A flat β-sheet edge with greasy patches beside it poses an awkward chemical problem: a binder has to satisfy exposed backbone amides and carbonyls while fitting its side chains against the hydrophobic surface next to them. The target here was an LtfC/p132/Gp6 β-sandwich domain-containing protein, and the binder was an 87-residue miniprotein. Nothing was measured; all complexes were predicted, and every effect on binding was inferred from how their interfaces scored.

Target sequence: MTTPVLGWEATRAIIPLYRESDLVFTLDPVDATNGAVTSWPAGAASTLYFYEGDPDEGGTQILTAAGIVEPAGIDYTVQKETLTPAYNSATHFLIVVSMPETPTQESPLYAGTVERGRTRRA

Starting binder: SYPDEVYTIRLPDGRTIVLYIYYDDDDDDDDDDYRRYRVRYYVYDNDGNEYYYGDAYLYSNSSGYRYVAVPKPTDRGRLRFFLLFLP

Backbone model:
């Protein structure tokens, strides 16, 4: 075979950051046949990266956070004090999941841009 | 283009996700098959009045499970992401 198979491309998304808020979210595992919550494979892990500049164009990594694997998902909580570098300068993010294959399979699950949310009331 | 698979997924909170899965890539000039399964997703609330949509890709692991990432709407600095496991 003369041409490699390329498989992984992250889903595009936007992370809004707010100066006054923690960043809290989950990666929810759902069975698509019935909509029920399911479980991540044992040994799964996830990392969130923030960059100043597009990582595909030489952007600089400025913050990382690890997801916490729970029975119903992978939880992210990034305290607002920890987020300060990302709030100040991040333009892009990447969420990677590590699947417990042999060898371990790392996949970019979500990628995209970082925006600053409004702090005024709606 | 005509979708190869369609899933309609009712979530416990009343929202609905619709996935349209296409086995074909865009115009593929390479004789070796590069197969990325493209997914167009739509997300509706219980009343059908709010929705968003986007593009994603279907992937599989070596155990044969297939999965796709679909973002949820954000809520003031809170993101929610689905990982949908397909048969």
């Amino acid at each position: 075979m003369t041409t490699p198979v390329l498989g992984w491309e992250a889903t595009r998304a936007i992370i809004p950051l707010y100066r006054e808020s923690d960043l809290v979210f989950t990666l929810d595992p759902v069975d698509a046949t019935n909509g029920a919550v399911t479980s991540w494979p044992a040994g799964a892990a996830s990392t969130l990266y923030f960059y100043e500049g597009d990582p595909d164009e030489g952007g600089t990594q400025i913050l990382t956070a690890a997801g916490i694997v729970e029975p119903a998902g992978i939880d992210y909580t990034v305290q607002k004090e920890t987020l300060t570098p990302a709030y100040n300068s991040a333009t892009h993010f990447l969420i990677v999941v590590s699947m417990p294959e042999t060898p371990t399979q790392e996949s970019p699950l979500y990628a995209g841009t970082v925006e600053r949310g409004r702090t005024r009331r709606a | 283009s005509y979708p190869d698979e369609v899933y309609t997924i009712r979530l416990p909170d009343g929202r609905t996700i619709v996935l349209y899965i296409y086995y074909d890539d865009d115009d593929d000039d390479d004789d070796d098959d590069y197969r990325r399964y493209r997914v167009r997703y739509y997300v509706y609330d219980n009343d059908g009045n709010e929705y968003y949509y986007g593009d994603a890709y279907l992937y599989s692991n070596s155990s044969g499970y297939r999965y796709v990432a679909v973002p949820k709407p954000t809520d003031r600095g809170r993101l929610r992401f689905f990982l949908l496991f397909l048969p």

In the starting model, the binder's sixth strand ran alongside target residues T26 to A32, paired through the backbones of F81, L83 and F85. The binder's fourth and fifth strands covered the target surface around W8 to T11, M99, E101, L109 and Y110. Each mutant was made from the incumbent, the best design up to that point, and compared with it. Substitutions always refer to the binder.

With N61->T, predicted binding was improved. The asparagine, on the fourth strand, had only grazed the target's E101 and Q105. Threonine rested against both, reached the target's M99 and hydrogen-bonded to E101, while the neighbouring binder residue S60 gained a backbone hydrogen bond to Q105. A hydroxyl and a methyl on one carbon seem well suited to a spot where a carboxylate lies beside a methionine. This mutant became the incumbent.

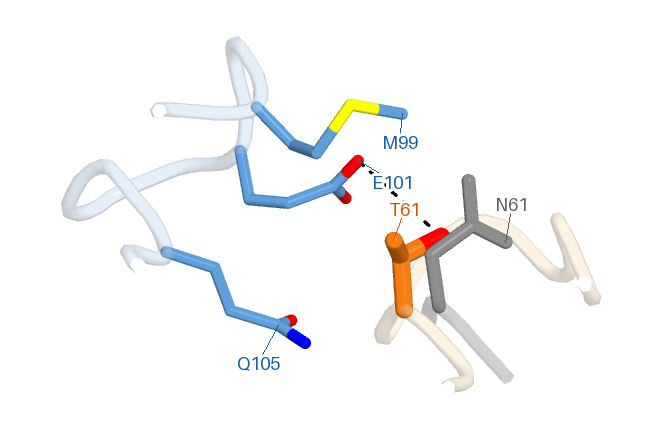
N61->T beside target residues M99, E101 and Q105, with the old side chain in gray, the new one in orange and the target's residues in blue. Only one of the repeated predictions is pictured each time, with dashes for its possible hydrogen bonds; the text goes by what most predictions agree on, which may be fewer bonds.

F82->Y scored below the incumbent. The phenylalanine, on the sixth strand, had lain against the target's D28 and V30 and made a backbone hydrogen bond to Y110. Tyrosine kept only a faint touch on D28 and V30 and lost that bond. The binder's A69 and V70 also lost their backbone bonds to the target's T11 and Y110, respectively. Perhaps accommodating the extra hydroxyl shifted the binder enough to loosen this whole region. Phenylalanine stayed.

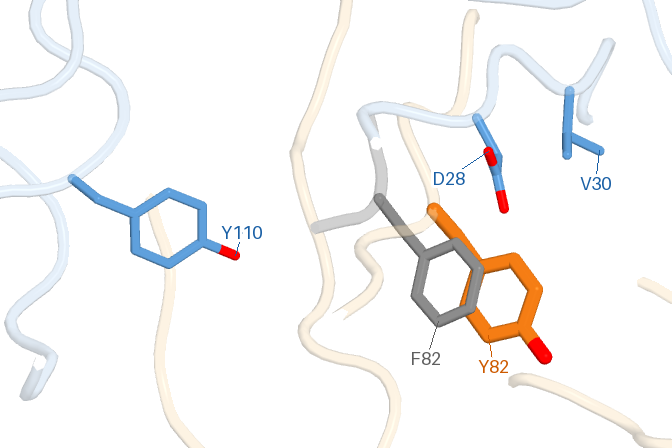
F82->Y with target residues D28, V30 and Y110.

Y7->I was predicted to be tolerated, with no real gain or loss. Both side chains, on the first strand, merely brushed the target's A32, so the ring apparently had little to give up. A contact between the binder's A56 and the target's T11 disappeared without evident cost. The incumbent was kept.

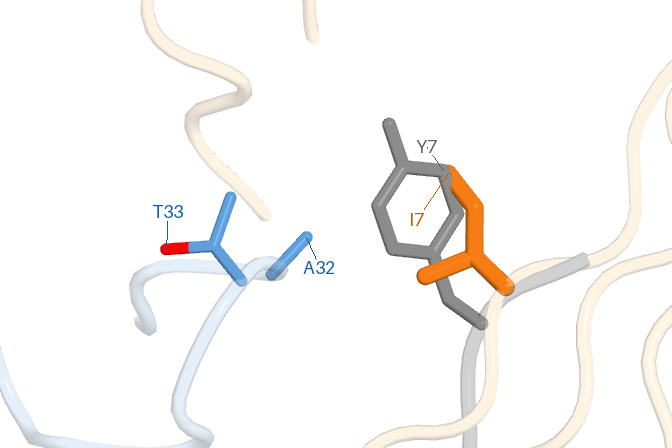
Y7->I near target residues A32 and T33.

Computed binding went down with T61->S. Serine still touched the target's E101 and hydrogen-bonded to it, but no longer lay against M99 or Q105. New contacts elsewhere, a salt bridge from binder K72 to target D28 and packing of binder F85 against target M99, did not compensate. Since serine is threonine without its methyl, the comparison suggests that the hydrogen bond alone was not enough and that the small nonpolar contact mattered. Threonine was retained.

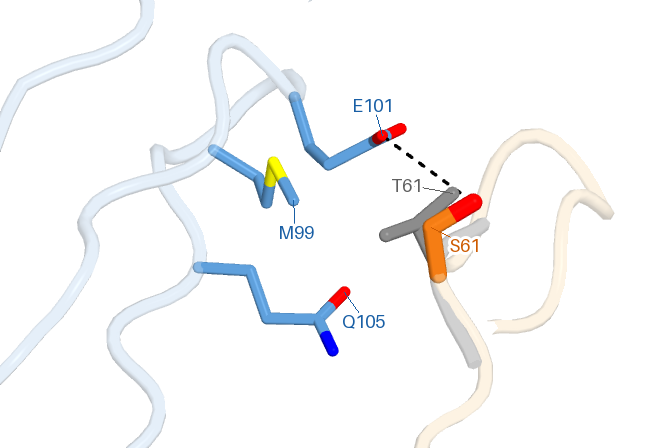
T61->S with target residues M99, E101 and Q105.

A69->V was predicted to be severely damaging. The alanine, on the fifth strand, had sat against the target's L109 and Y110 while its backbone hydrogen-bonded to T11. With valine the complex could not be placed reliably, so there were no new contacts to interpret. The likeliest reading is that two extra methyl groups did not fit where the binder's backbone came so close to the target. The substitution was dropped.

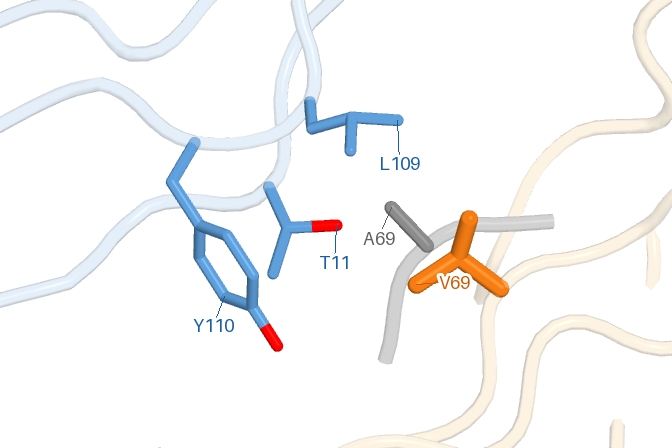
A69->V at the site formed by target residues T11, L109 and Y110.

Predicted binding was essentially unchanged by D30->E. This binder residue lay in an acidic loop and had no persistent contact with the target as either aspartate or glutamate. The contact between binder A56 and target T11 again vanished, which suggests that it was marginal. The incumbent stood.

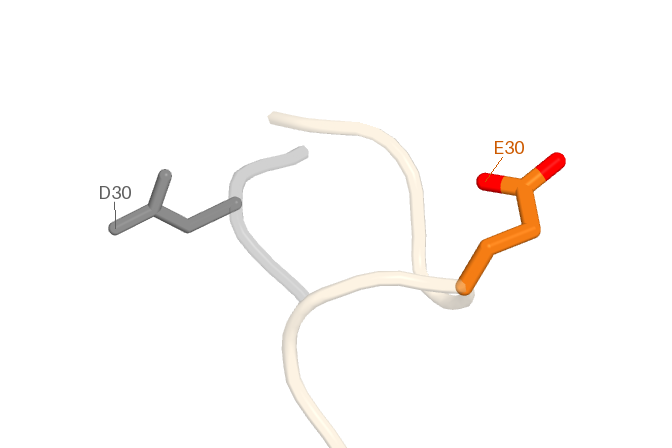
D30->E, with the old binder laid onto the new pose and no target residue close enough to be drawn.

Predicted affinity increased greatly with Y65->V/L83->V. On the fifth strand, the tyrosine had covered the target's P41 and M99, whereas valine hardly reached M99. On the sixth, V83 preserved the leucine's backbone pairing with the target's D28 and V30 and its contact with W40, but no longer met L109. The binder's Y67 gained a contact with target V97, and its Y59 lost a hydrogen bond to the backbone of target P108. Both side chains had shrunk, so a better fit was a more plausible cause than greater coverage, although this mutant alone could not say which substitution was responsible. It became the incumbent.

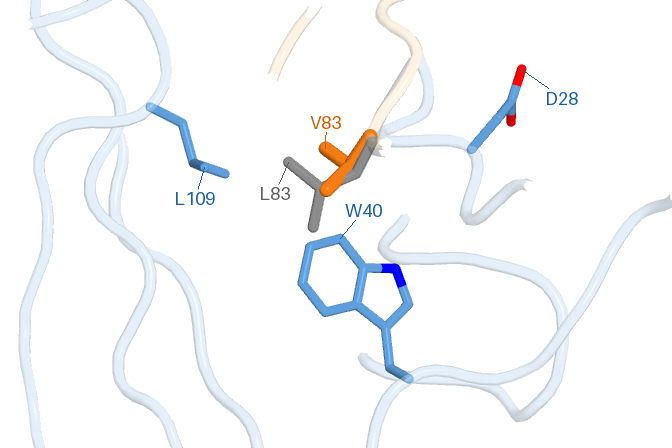
L83->V with target residues D28, W40 and L109.

The reversion V65->Y scored about level with the new incumbent. Tyrosine recovered its contacts with the target's P41 and M99, while the binder's S62 lost a backbone hydrogen bond to target Q105. Because the advantage survived with tyrosine restored, the earlier gain could be assigned mainly to L83->V. Valine favors β-strand geometry, and its shorter reach may have let the paired strands settle more comfortably beside the target's W40. With nothing gained by reverting, V65 remained.

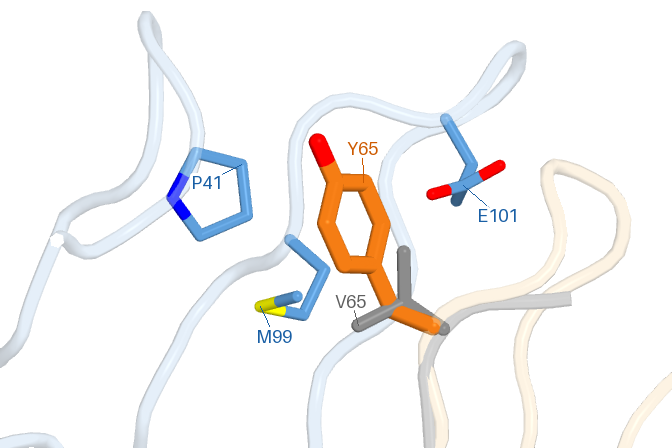
V65->Y with target residues P41, M99 and E101.

L79->A left computed binding about where it was. The leucine, in the loop before the sixth strand, had touched the target's I15, P16 and F25. Alanine kept only F25 of these, but its backbone paired with target T26. Elsewhere, binder P12 met target V30 and binder P71 left target Y110. Either these changes offset one another or the leucine's hydrophobic contacts were worth less than they appeared. Leucine was kept.

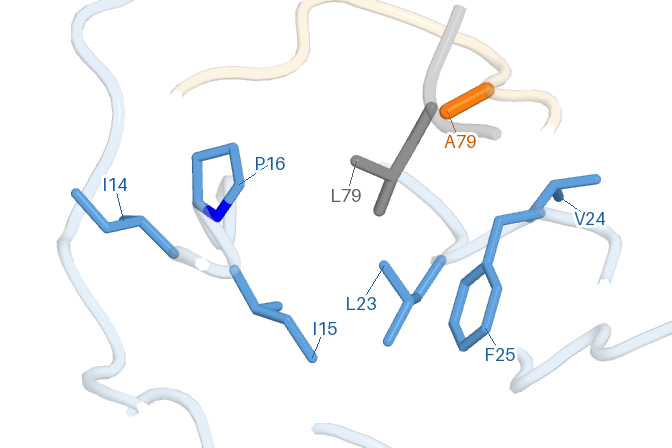
L79->A with target residues I14, I15, P16, L23, V24 and F25.

D33->S made no appreciable difference to predicted affinity. The aspartate, in the binder's acidic loop, had been just within reach of the target's Q105, and serine made no lasting contact. A charge this peripheral seemed to count for little, and the incumbent did not change.

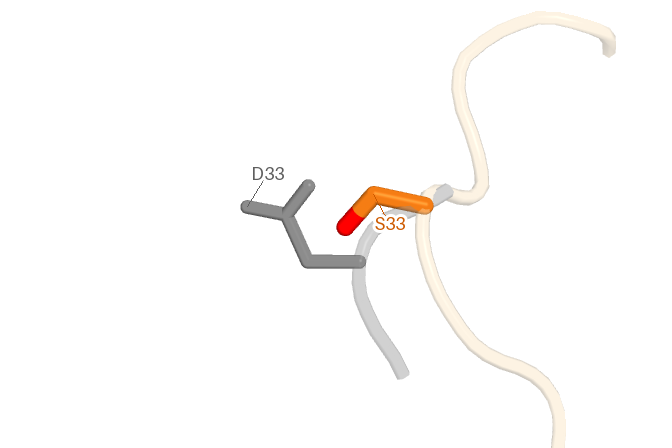
D33->S, with no target residue close enough to be drawn.

Predicted binding was reduced by P12->Q/A69->T. At loop position 12, a glancing contact with the target's G35 gave way to an equally light one with V37. T69 still lay against the target's L109 and Y110 and hydrogen-bonded to T11, but the alanine's backbone bond to T11 was gone. Around it, the binder lost hydrogen bonds from Y67 to target S107 and from the F82 backbone to target Y110, as well as the contact of P71 with Y110, though Y59 regained its bond to target P108. The two substitutions were not separated, but crowding at 69 would agree with the valine result, with threonine's hydroxyl perhaps softening the penalty. Neither was carried forward.

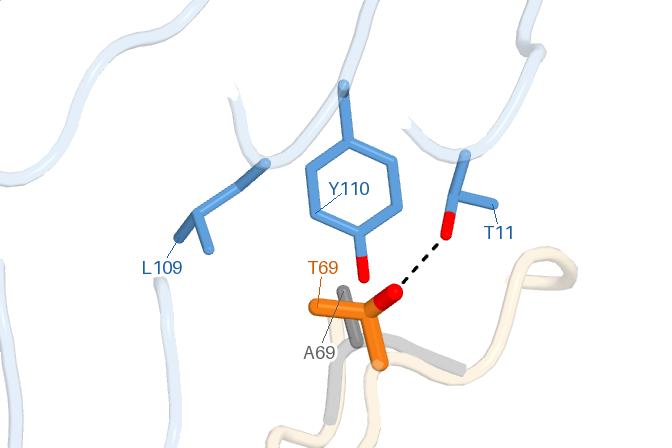
A69->T with target residues T11, L109 and Y110.

The pair Y34->F/F81->M was predicted to be tolerated, without advantage. In the loop, the tyrosine had skimmed target residues Q105 to P108, and phenylalanine sat more firmly against Q105 and S107. On the sixth strand, methionine kept the backbone pairing with the target's T26 and D28, matched the ring's contacts with F25, L27 and Y110, and also reached I95. A flexible hydrophobic chain could apparently stand in for the ring, at least in this combination. The incumbent was retained.

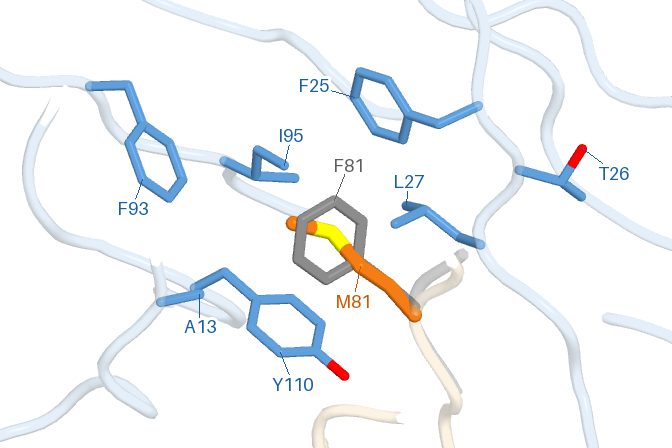
F81->M with target residues A13, F25, T26, L27, F93, I95 and Y110.

P12->N scored much the same as the incumbent. Proline had grazed the target's G35, and asparagine grazed G35 and A36. That an amide was accepted here added to the suspicion that A69->T had caused the earlier loss, although asparagine is not an exact test of glutamine. Proline stayed.

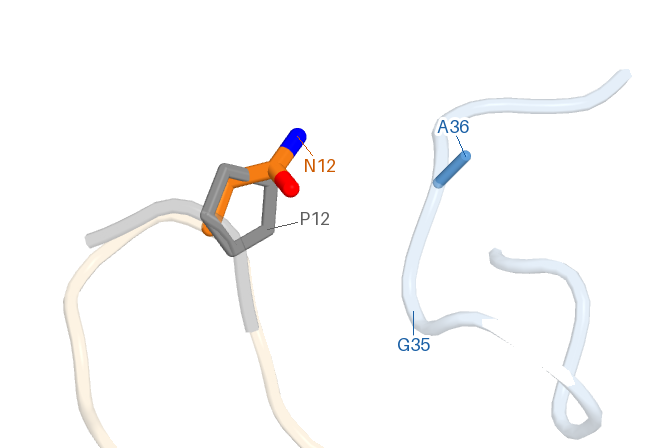
P12->N near target residues G35 and A36.

Computed binding went down sharply with F81->H/V83->I. Both residues kept their backbone pairing. Histidine still touched the target's F25 and Y110 and added a hydrogen bond to Y110, but lost L27. Isoleucine kept W40 and spread onto the target's L27, D28 and L109. The binder's Y67 meanwhile lost its hold on target V97, S107 and L109, while Y59 gained contacts with target W8, P108 and L109. Placing a polar ring among hydrophobic residues could have been costly, and so could restoring bulk at 83, where leucine had also reached L109 and fared worse than valine. The blame could not be divided, and both were discarded.

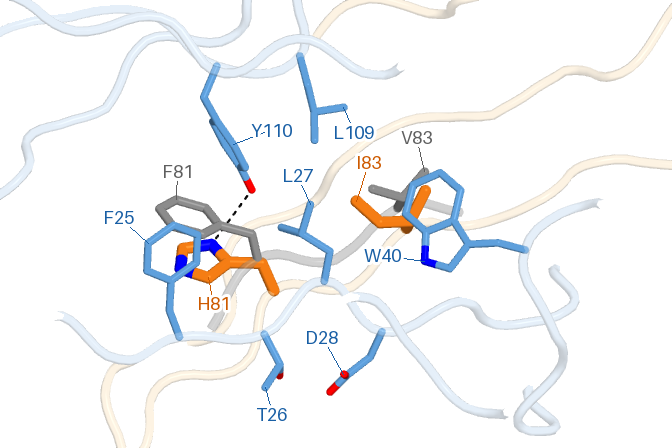
F81->H/V83->I with target residues F25, T26, L27, D28, W40, L109 and Y110.

I9->V was predicted to be advantageous. Valine, on the first strand, rested against the target's A32 just as isoleucine had. The differences lay elsewhere: binder Y7 settled onto A32, P12 reached target V30, and Y59 exchanged packing against target P108 for a hydrogen bond to its backbone. A salt bridge between binder R36 and target E9 was lost. Removing one carbon may have let the first strand lie closer, though the contacts at position 9 did not themselves explain the gain. This mutant became the incumbent.

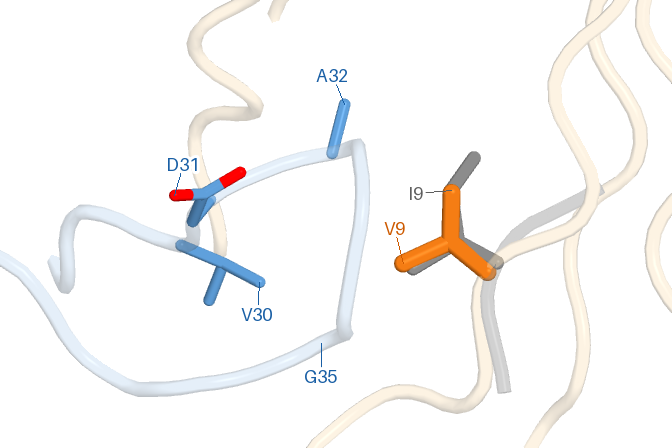
I9->V with target residues V30, D31, A32 and G35.

With D33->R/L79->P, predicted binding was about unchanged. Neither residue at 33 held a stable contact, despite the reversed charge. Proline gave up the leucine's contacts with the target's P16 and F25 but kept the backbone pairing with T26 that the incumbent now also had. Binder R78 picked up target V24, and binder P12 touched target V37. As with alanine, the large side chain at 79 appeared dispensable. The incumbent was kept.

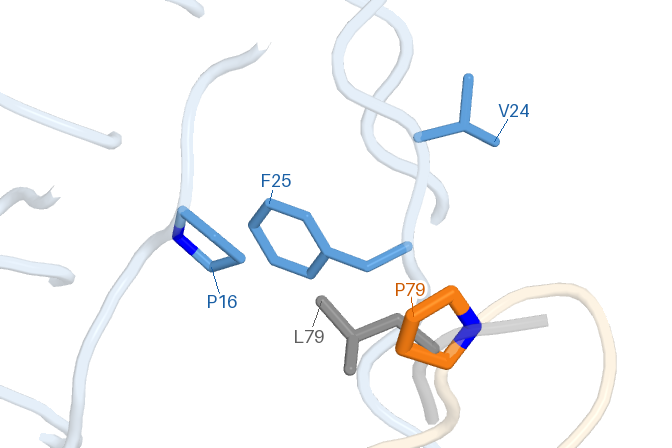
L79->P with target residues P16, V24 and F25.

The best design overall carried I9->V/N61->T/Y65->V/L83->V. It scored far above the starting binder, and its interface was predicted with confidence.

Final binder: SYPDEVYTVRLPDGRTIVLYIYYDDDDDDDDDDYRRYRVRYYVYDNDGNEYYYGDAYLYSTSSGVRYVAVPKPTDRGRLRFFVLFLP

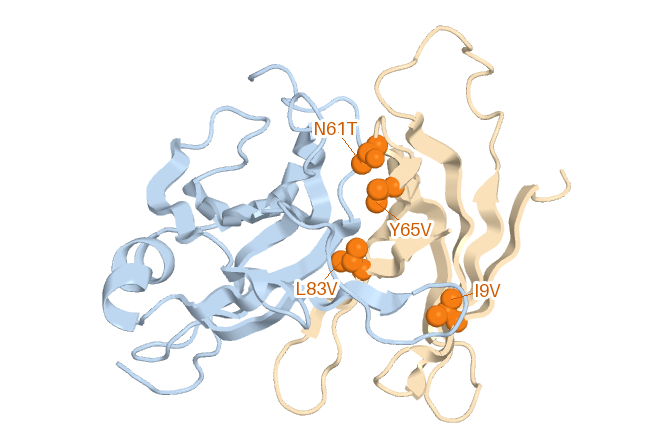
The whole final complex, with the target in pale blue, the binder in pale orange and the side chains that differ from the start as orange spheres.

For this target, the predictions favor a binder strand paired with the edge from T26 to A32, through binder positions 79, 81, 83 and 85. Along it, they favor a hydrophobic residue at 81, phenylalanine or probably methionine, against the target's F25, L27 and Y110; phenylalanine over tyrosine at 82; and a compact valine at 83 beside the target's W40. On the neighbouring strands, they favor alanine at 69 against the target's T11, L109 and Y110, and threonine at 61, offering a hydroxyl to target E101 and a methyl near M99. Valine is preferred to isoleucine at 9, opposite target A32. Binder Y67 also spans target V97, M99, S107 and L109 in the best model, though it was never varied. Positions 7, 12, 30, 33, 65 and 79 appear to allow some freedom of side chain. The things to avoid are branched residues at 69, an added hydroxyl at 82, loss of the methyl at 61, leucine at 83, and histidine at 81 combined with isoleucine at 83. Overall, the models favor close backbone pairing and well-fitted side chains over added bulk.